A site made mostly of loops, with oily side chains set among charged ones, poses a double problem: a binder has to cover nonpolar surface without stranding the neighbouring charges away from water or a partner. Here the site lay on (R)-2-hydroxyglutarate dehydrogenase (hgdH) from Acidaminococcus fermentans, and the binder was a 121-residue nanobody.

Target sequence: MKVLCYGVRDVELPIFEACNKEFGYDIKCVPDYLNTKETAEMAAGFDAVILRGNCFANKQNLDIYKKLGVKYILTRTAGTDHIDKEYAKELGFPMAFVPRYSPNAIAELAVTQAMMLLRHTAYTTSRTAKKNFKVDAFMFSKEVRNCTVGVVGLGRIGRVAAQIFHGMGATVIGEDVFEIKGIEDYCTQVSLDEVLEKSDIITIHAPYIKENGAVVTRDFLKKMKDGAILVNCARGQLVDTEAVIEAVESGKLGGYGCDVLDGEASVFGKDLEGQKLENPLFEKLVDLYPRVLITPHLGSYTDEAVKNMVEVSYQNLKDLAETGDCPNKIK

Starting nanobody: QLQLVESGGGLVQPGGSLRLSCAASGFTFSSYAMAWVRQPHGKGLEYIATISYSGSTTYYSDSVKGRFTISRDNAKNTLYLQMNSLKPEDTAMYYCARTIYVDSGRTYDYKGQGTQVTVSS

Structure prediction before any mutation:
């Protein structure tokens, strides 16, 4: 079986090859994304494709795949909105995705951003990179063991973040719309108001529910402790970006860290050095460095997350090819 | 056996108020987020409000924000919807629903039989 894998970076190639030893596919990995007619035509002679979130399985590209004889569409992502699922079903493509790959990868990045903001390491290291070794008052920090850390959303990722902060000696509290059992050793489940009132650091790990809108609103920010740190490595739509900018500018937030932005496709994955960003809110966020830290959707860019994405995708393909079904089938 | 039983519906004039109740049994009510949804005649289900397991967090659709209040009494296993400033557009069958997480977010895994609310002069 011949498999074309899109959006593969050089550092990921050994993982694709190592995981394939159990499956024996004839794989070709390309750095290109499925985003043009030309990149869709790269699938000529292939039986299956493995996509990423910046691959667009729109009607045009799906028509090309059908003409080329591509049989299976896999995506090594938890999100599937980049695939026109209804049209792909109409054309008869079986599809599968990777619902879970590493809660630790996401939680660790959130903890990292929080600690960089708490200990002022972006501020300090940007100055020493210019040979300025003076110590000033902005470098004075609270130790995390003297902090209360609030976790909003106690699913798989939020619980890992809670465990890590607990292991660092923080007091950890968390909120979820469901009662979460089995967390008592590392996290006290409390109301959202209590998280807002008590936390020195808040990290967001809630799902985005369109009907509920953003979780981090102007009212949310107003109820936070003055000078608190906020981190969002979940979904960009969970946060009112304009409200966060206002809160950082006023000093209500001592720092903001994120791995996601609402509308991030306009900037993430692109080299825009020296250019003005089209979205004025993103321009303002960049200008707030080092009080605002932005990573460009790197939460799953780790050895374990990539290994799990690839292994699950290869297994999904095997299951689809052998039985016509798999546990991770896109329905 | 799991049951959700809605009550408190009826006929009311525009501007009036009603209080809906939902009696829950057959599961640990205090562990679940709960919702109210409604179905106007001949139309699909419309989301109204959600309340967290403890009652501490609430969400409302834009169509009812400021007029409706969701609440719960975990000691009595009962969900409530206080409906004020009722409009003819609020006429619908109202359902109490239990929520669960699924991989794509949140959905309703169980819905009661409903109670009719009719708002007319």
């Amino acid at each position: 079986m011949k498999v074309l894998c899109y959006g593969v970076r050089d550092v990921e190639l050994p993982i694709f090859e190592a995981c394939n030893k159990e499956f024996g596919y004839d794989i070709k990995c390309v750095p290109d994304y499925l985003n043009t007619k030309e990149t869709a035509e790269m699938a000529a002679g292939f039986d299956a494709v493995i996509l990423r979130g910046n691959c667009f399985a729109n009607k045009q590209n799906l028509d090309i795949y059908k003409k080329l004889g591509v049989k299976y569409i896999l995506t090594r992502t938890a999100g599937t909105d980049h695939i026109d699922k209804e049209y792909a079903k109409e054309l008869g493509f079986p599809m599968a995705f990777v619902p879970r790959y590493s809660p630790n990868a996401i939680a660790e990045l959130a903890v990292t951003q929080a600690m960089m903001l708490l200990r002022h390491t972006a501020y300090t290291t940007s100055r020493t990179a210019k040979k300025n070794f003076k110590v000033d008052a902005f470098m004075f920090s609270k130790e995390v063991r003297n902090c209360t850390v609030g976790v909003v959303g106690l699913g798989r990722i939020g619980r890992v973040a809670a465990q890590i902060f607990h292991g660092m000696g923080a007091t950890v509290i968390g909120e979820d719309v469901f009662e979460i059992k089995g967390i008592e050793d590392y996290c006290t489940q409390v109301s959202l108001d209590e998280v807002l009132e008590k936390s020195d650091i808040i990290t967001i790990h809630a799902p985005y529910i369109k009907e509920n809108g953003a979780v981090v609103t102007r009212d949310f920010l107003k109820k936070m402790k003055d000078g608190a740190i906020l981190v969002n490595c979940a979904r960009g739509q969970l946060v009112d970006t304009e409200a966060v900018i206002e809160a950082v500018e006023s000093g209500k937030l001592g720092g903001y860290g994120c791995d996601v932005l609402d509308g991030e496709a306009s900037v993430f994955g692109k080299d825009l050095e020296g250019q003005k960003l089209e979205n004025p809110l993103f321009e303002k966020l960049v200008d707030l460095y080092p009080r605002v830290l932005i990573t460009p959707h790197l939460g799953s860019y780790t050895d374990e997350a990539v290994k799990n994405m690839v292994e699950v995708s290869y297994q999904n393909l095997k299951d689809l090819a052998e039985t016509g079904d798999c546990p991770n089938k896109i329905k | 056996q799991l049951q959700l039983v809605e009550s408190g519906g009826g006929l009311v004039q525009p501007g009036g108020s009603l209080r809906l109740s939902c009696a829950a049994s057959g599961f640990t009510f205090s562990s679940y987020a709960m919702a109210w949804v409604r179905q106007p005649h001949g139309k699909g289900l419309e989301y109204i409000a959600t309340i967290s397991y403890s009652g501490s967090t609430t969400y409302y659709s834009d169509s009812v924000k400021g007029r409706f209040t969701i609440s719960r009494d975990n000691a009595k296993n009962t969900l409530y919807l206080q409906m004020n400033s009722l409009k003819p557009e609020d006429t619908a069958m109202y359902y109490c629903a239990r929520t669960i997480y699924v991989d794509s977010g949140r959905t309703y895994d169980y819905k009661g039989q409903g109670t009719q609310v009719t708002v007319s002069s």

All structures and binding effects were computed rather than measured, and may be mistaken. Numbering runs sequentially along each chain, not by an antibody scheme. Each trial made swaps in the incumbent, the best nanobody so far.

## Trial 1: position 103

D103Q removed a negative charge from the starting design, which had no reliable placement on the target and so no assignable contacts. The variant was predicted to bind as poorly as the incumbent. It also lacked a clear placement and was dropped.

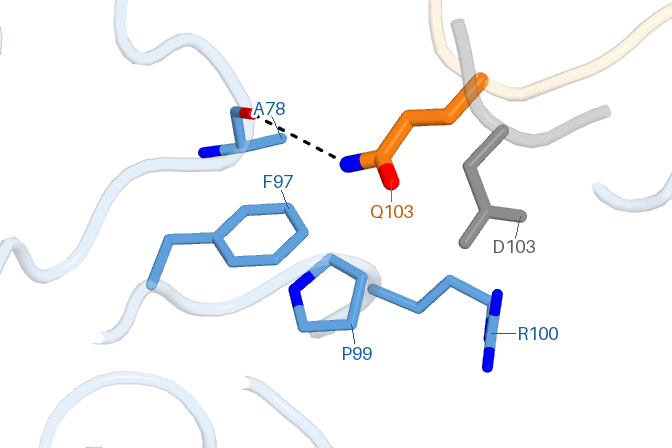
D103Q, with the old side chain in gray, the new one in orange, and target A78, F97, P99 and R100 in blue. In every panel, a dashed line is a polar contact in that particular model; a bond that most other predictions lack is treated as absent in the text.

## Trial 2: positions 56, 57 and 106

S56D, T57K and R106K placed charged side chains at three positions without known contacts. The variant was probably no better a binder. No definite binding mode emerged, and the starting design stayed.

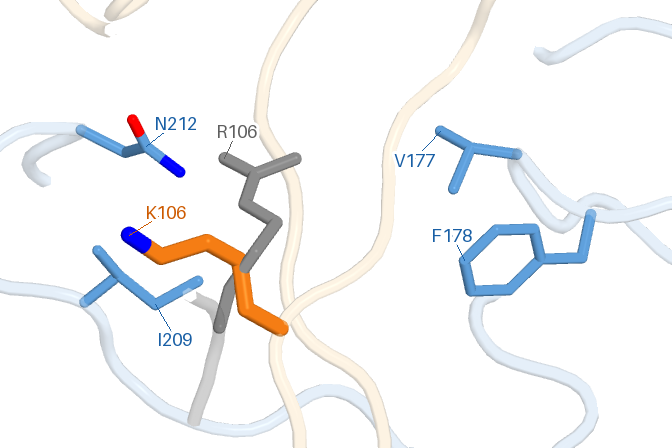
R106K near target V177, F178, I209 and N212.

## Trial 3: position 106

R106F exchanged a flexible cation, still without an assignable partner, for an aromatic ring. The predicted outcome was a gain of affinity, and the variant became the incumbent. The nanobody now docked convincingly, with F106 against target F178 and I209. This single swap likely gave those nonpolar side chains a better partner than arginine.

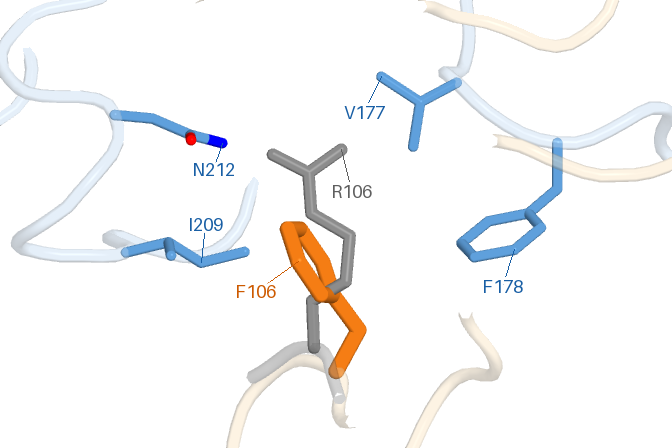
R106F near target V177, F178, I209 and N212.

## Trial 4: positions 101 and 106

Y101W was paired with F106R. Binder Y101 had hydrogen-bonded to target D176 and lain against D176, F178 and P207, while binder F106 covered target F178 and I209. The swaps left the modelled hold looser and were discarded. Reliable docking vanished, plausibly because arginine had returned, although the bulkier tryptophan may have contributed.

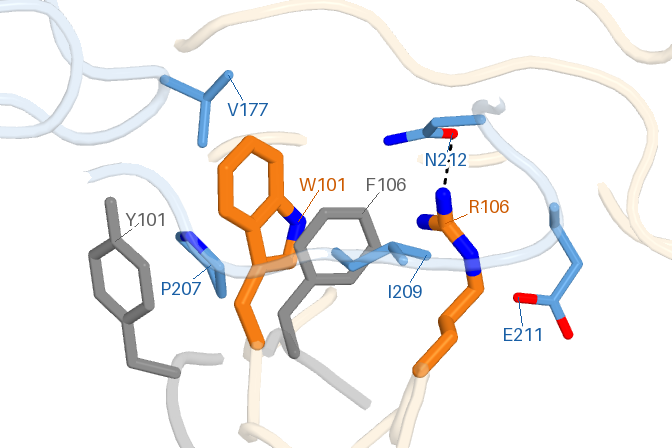
Y101W and F106R near target V177, P207 and I209, with the old binder overlaid on the new pose.

## Trial 5: positions 33, 99 and 106

A33G, T99L and F106K changed three neighbours of target F178. The alanine had also met target V177 and the phenylalanine I209, whereas the threonine only grazed F178. The predicted complex was less tight than the incumbent's. It had no dependable geometry, perhaps through loss of nonpolar contact, and no swap was kept.

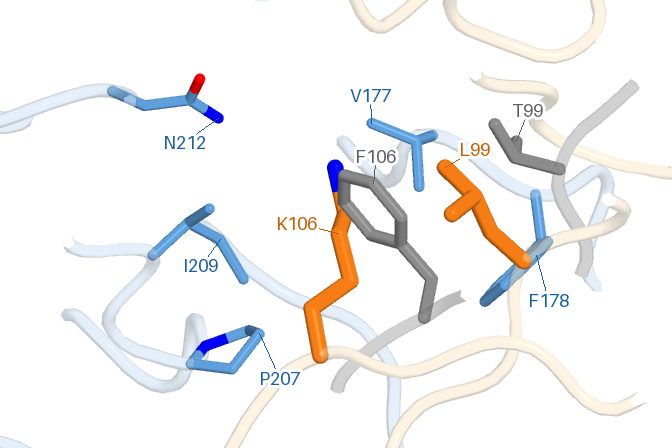
F106K and T99L near target V177, F178, P207 and I209.

## Trial 6: positions 32 and 106

Y32W enlarged a ring that had brushed target F178, and F106K replaced the ring lying on target F178 and I209. This was probably a worse binder, so the incumbent stayed. The variant could not be placed reliably, suggesting that tryptophan at 32 did not make up for the missing phenylalanine.

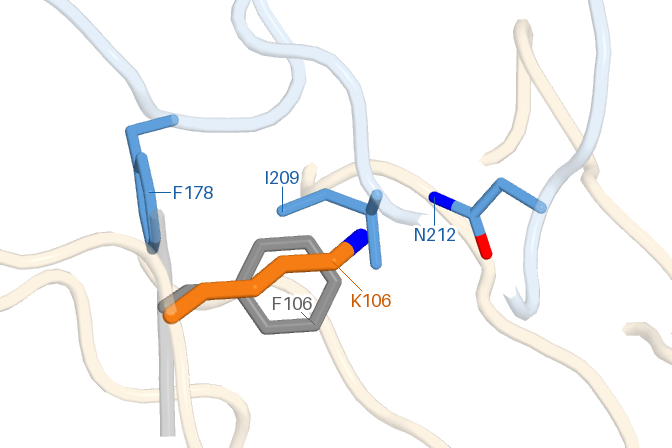
F106K near target F178, I209 and N212.

## Trial 7: positions 102 and 106

V102E put an acid at a position with no stable target contact, while F106K again removed the ring from target F178 and I209. The prediction was a gain of affinity, and both swaps were carried forward.

Neither new side chain held a lasting contact. Elsewhere, binder Y32 settled against target F178, and binder Y101 left target D176 and gained V177 and I209. Glutamate may have favored a different loop arrangement, but the swapped residues' own contacts did not explain the gain.

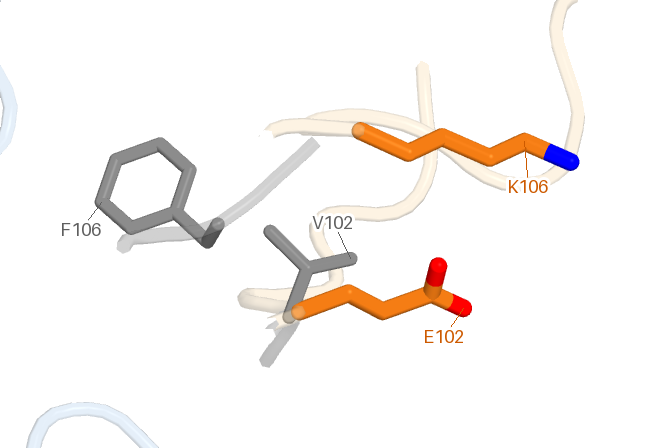
F106K and V102E, with the old binder overlaid on the new pose and no target residue close enough to draw.

## Trial 8: positions 57 and 102

T57R lengthened a side chain that had just reached target E175 and L192, and E102V restored valine at a position without steady contacts. Together they left the predicted hold far looser and were rejected. The defined binding mode disappeared. An indirect role for binder E102 was plausible, though the two swaps were not separated.

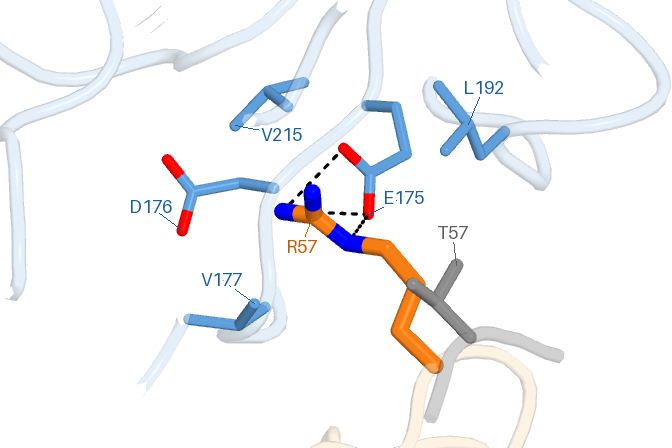
T57R near target E175, D176, V177 and L192.

## Trial 9: positions 61, 102 and 106

S61R, E102V and K106L replaced three residues that had no persistent target partner. The variant was predicted to bind far less tightly than the incumbent and was dropped. It had no trustworthy placement, a loss that direct contacts could not explain.

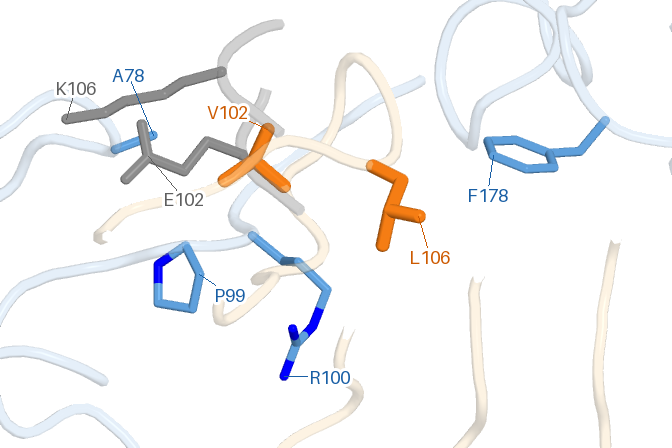
K106L and E102V near target A78, P99, R100 and F178, with the old binder overlaid on the new pose.

## Trial 10: positions 53 and 102

Y53W came with E102V. Binder Y53 had shared a backbone hydrogen bond with target V177 and rested against V177, F178, E179 and Q189, while the glutamate being replaced had no steady partner. This was probably a much worse binder, and it was not kept. Docking became uncertain, which could reflect crowding by tryptophan, the return of valine, or both.

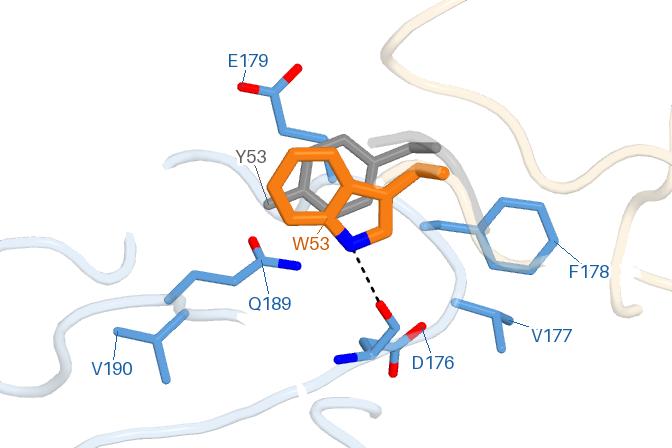
Y53W near target V177, F178, E179 and Q189.

## Trial 11: positions 99, 102 and 106

T99D, E102V and K106R were made together. Of the old residues, only the threonine had reached the target, lightly, at F178. The predicted outcome was a large loss of affinity, and the incumbent stood. Again no clear placement was found. E102V was common to trials 8 through 11, which made it a suspect, though it was never tested alone.

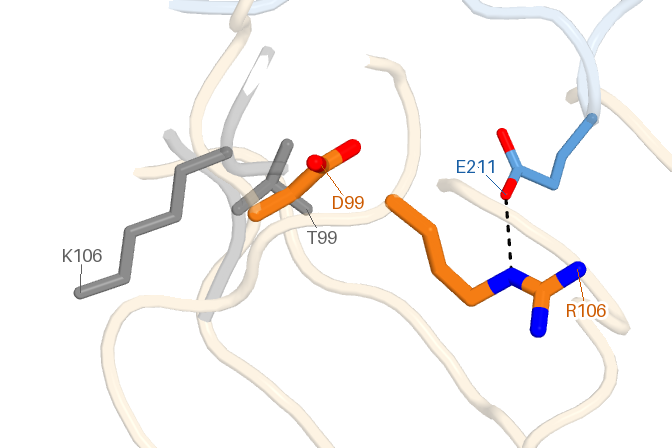
K106R and T99D with target E211, the old binder overlaid on the new pose.

## Trial 12: positions 57, 59 and 106

T57R, Y59F and K106L were combined. The threonine had skimmed target E175 and L192, the tyrosine had leaned on target N212, and the lysine had no stable contact. The swaps left the modelled hold tighter, and all three entered the incumbent.

Binder R57 formed a salt bridge with target E175 and lay against L192. The new phenylalanine met target V177 as well as N212, and the leucine covered target F178 and I209, while binder Y101 lost its contact with the latter. Charge pairing and wider nonpolar contact probably helped. T57R and K106L had each appeared in a losing variant alongside E102V, further implicating that valine.

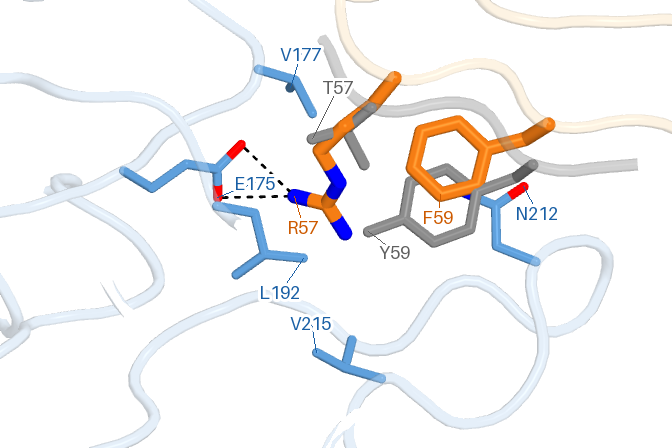
T57R and Y59F near target E175, V177, L192 and N212.

## Trial 13: positions 101, 102, 104 and 106

Y101R, E102T, S104Y and L106W remade much of the nanobody's third binding loop. In the incumbent's model, binder Y101 again hydrogen-bonded to target D176 and touched F178 and P207. The glutamate had no steady partner, the serine grazed target Y208, and the leucine covered target F178 and I209. The predicted complex was slightly tighter, and all four swaps were kept.

Binder R101 formed a salt bridge with target D176 and touched G155 and F178. The new tyrosine reached target A78 and G79, the tryptophan spanned target V177, F178 and I209, and binder T102 stayed unengaged. Binder D103 also paired with target R156, and binder T99 closed on target F178. Lost contacts, between binder Y32 and target F178 and between binder A33 and target V177, may have offset some of these gains.

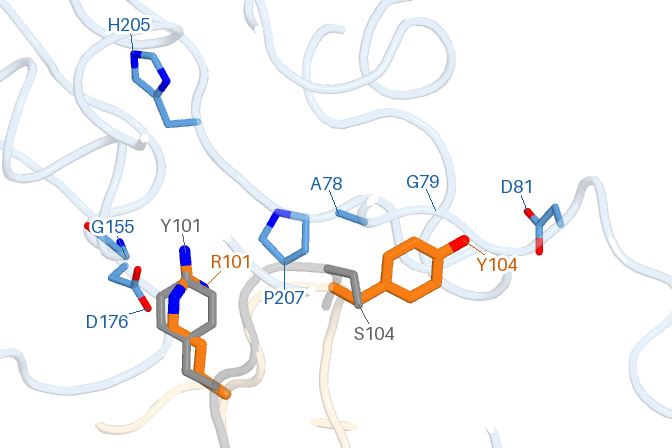
Y101R and S104Y near target A78, G79, G155 and D176.

## Trial 14: positions 31 and 104

S31Y replaced a serine with two hydrogen bonds to target E179, one between backbones, and Y104E replaced the ring on target A78 and G79. The result was probably a worse binder and was set aside.

Binder Y31 kept only the backbone bond, while resting on target E179 and K181. Binder E104 touched target A78, bonded to the G79 backbone and formed a salt bridge with R235. These additions may not have repaid the lost hydrogen bond and the cost of stripping water from a carboxylate.

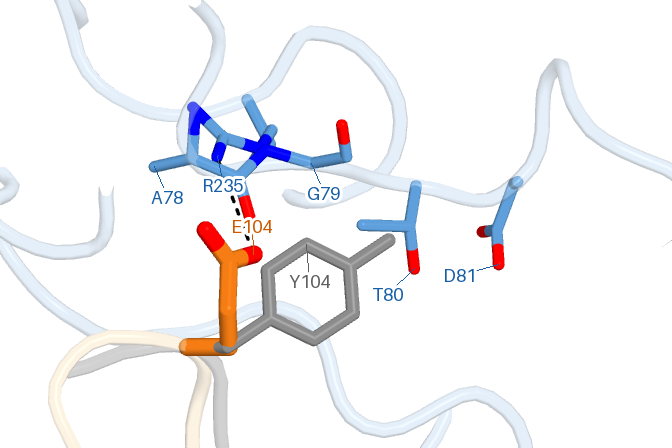
Y104E near target A78, G79 and R235.

## Trial 15: positions 59 and 104

F59H and Y104E altered the rings that had met target V177 and N212, and target A78 and G79, respectively. The prediction was a loss of affinity, so neither was kept. The histidine retained only target N212, and the glutamate hydrogen-bonded to target T80. Target V177 also lost binder W106, though it regained binder A33. Thinner cover of that valine was one possible cause.

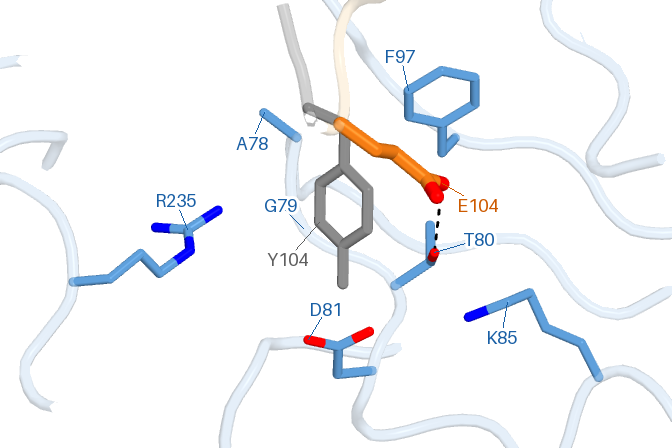
Y104E near target A78, G79, T80 and F97.

## Trial 16: positions 50, 59, 104 and 106

T50M, F59W, Y104E and W106Y came together. The threonine had lacked stable contacts. On the target, the phenylalanine had met V177 and N212, the tyrosine A78 and G79, and the tryptophan V177, F178 and I209. The swaps left the predicted hold tighter, and all four were adopted.

Binder M50 and W59 both lay against target V177, with the tryptophan keeping N212. Binder Y106 retained its predecessor's contacts and added target P207, whereas binder E104 only brushed target T80 and F97. Fuller enclosure of the nonpolar patch was a likely reason, but no single swap could be credited.

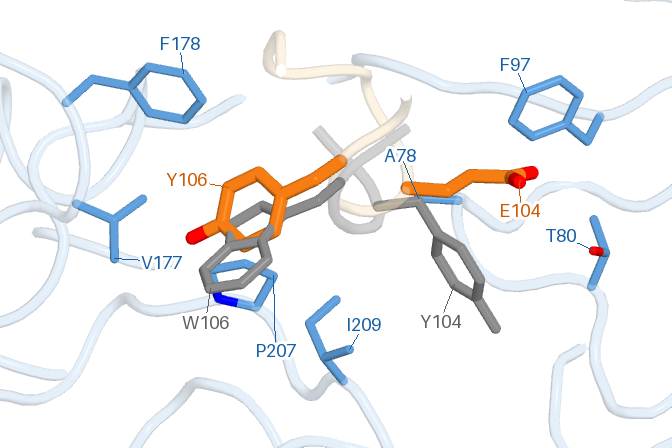
Y104E and W106Y near target T80, F97, V177, F178, P207 and I209.

## Trial 17: positions 28, 56 and 99

T28D and S56T changed residues without lasting contacts, and T99M changed one resting on target F178. The variant was predicted to bind about as tightly as the incumbent, which stayed. Binder D28 formed a salt bridge with target K181 but sat near the like charge of E179, so the effects may have cancelled. The methionine kept target F178, and binder T56 found no partner.

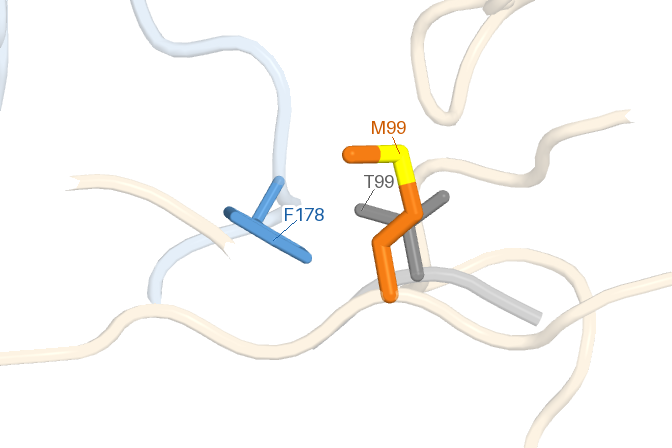
T99M beside target F178.

## Trial 18: positions 28, 50 and 99

T28D, M50T and T99V replaced, respectively, an unengaged residue, a contact with target V177 and a contact with target F178. The change was probably neutral and was not adopted. Binder D28 again faced both target K181 and E179, binder T50 lost the V177 contact, and the new valine kept target F178. Either the methionine mattered little or the other swaps masked its loss.

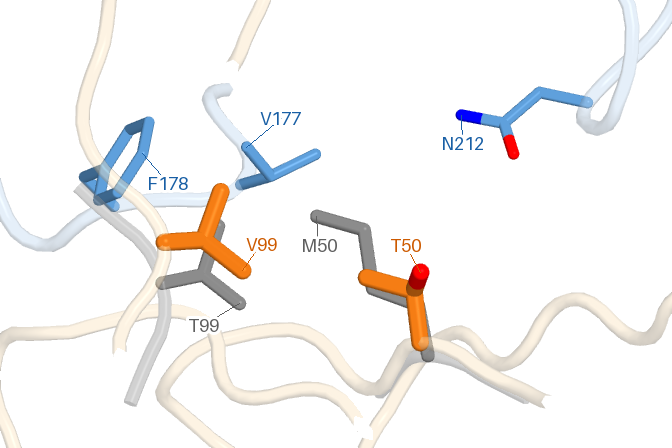
T99V and M50T near target V177, F178 and N212.

## Trial 19: positions 99 and 103

T99V was paired with D103P. Binder T99 had rested on target F178, while binder D103 by now touched target P99 and formed a salt bridge with target R100. The predicted outcome was a slight gain of affinity, and both swaps were kept. Both packing contacts survived, but the salt bridge did not. Valine may have suited the aromatic neighbour, or proline may have stiffened the loop.

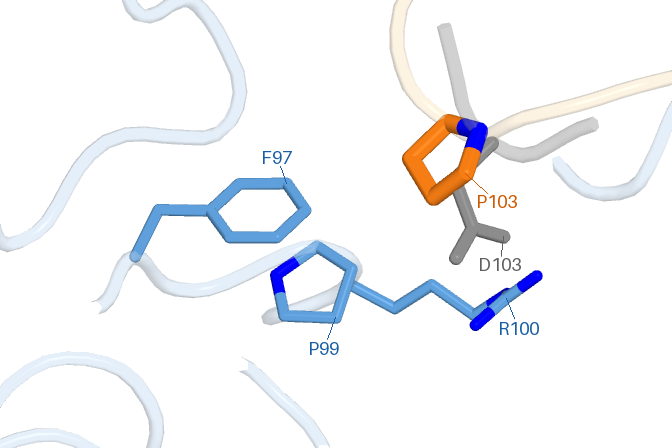
D103P near target F97, P99 and R100.

## The overall best design

The trial 19 variant was the best overall, predicted to bind far better than the start and with a confidently modelled interface. It carried T50M, T57R, Y59W, T99V, Y101R, V102T, D103P, S104E and R106Y.

Final nanobody: QLQLVESGGGLVQPGGSLRLSCAASGFTFSSYAMAWVRQPHGKGLEYIAMISYSGSRTWYSDSVKGRFTISRDNAKNTLYLQMNSLKPEDTAMYYCARVIRTPEGYTYDYKGQGTQVTVSS

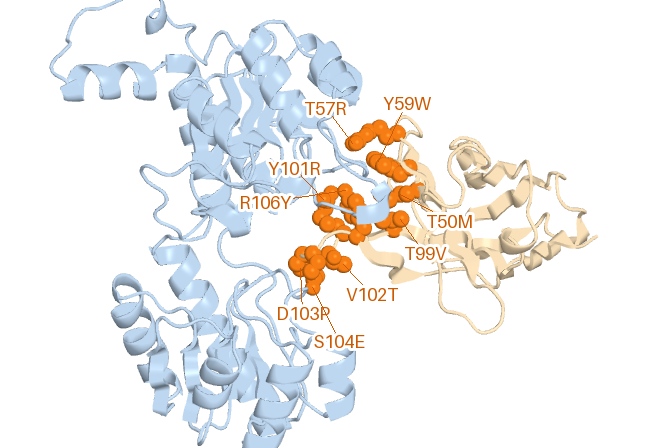
The final complex, with the target in pale blue, the binder in pale orange and side chains that differ from the start as orange spheres.

## What the target wanted

The predictions favored nonpolar and aromatic cover around target V177 and F178, supplied by binder Y32, A33, M50, Y53, W59, V99 and Y106. Binder position 106, which also reached target I209, had the clearest evidence: phenylalanine helped alone, and leucine, tryptophan and tyrosine each appeared in improved combinations.

Around that patch, the models favored arginines at binder 57 and 101, opposite target E175 and D176. Hydrogen bonds tied binder S31, Y47 and Y53 to target E179, N212 and V177, respectively. Binder 102 did well as glutamate or threonine despite lacking steady contacts.

The choices to avoid, all inferred from combined swaps, were restoring valine at binder 102, especially alongside a cation at 106, and placing histidine at 59 or tyrosine at 31. Extra salt bridges at the rim did not reliably raise predicted affinity.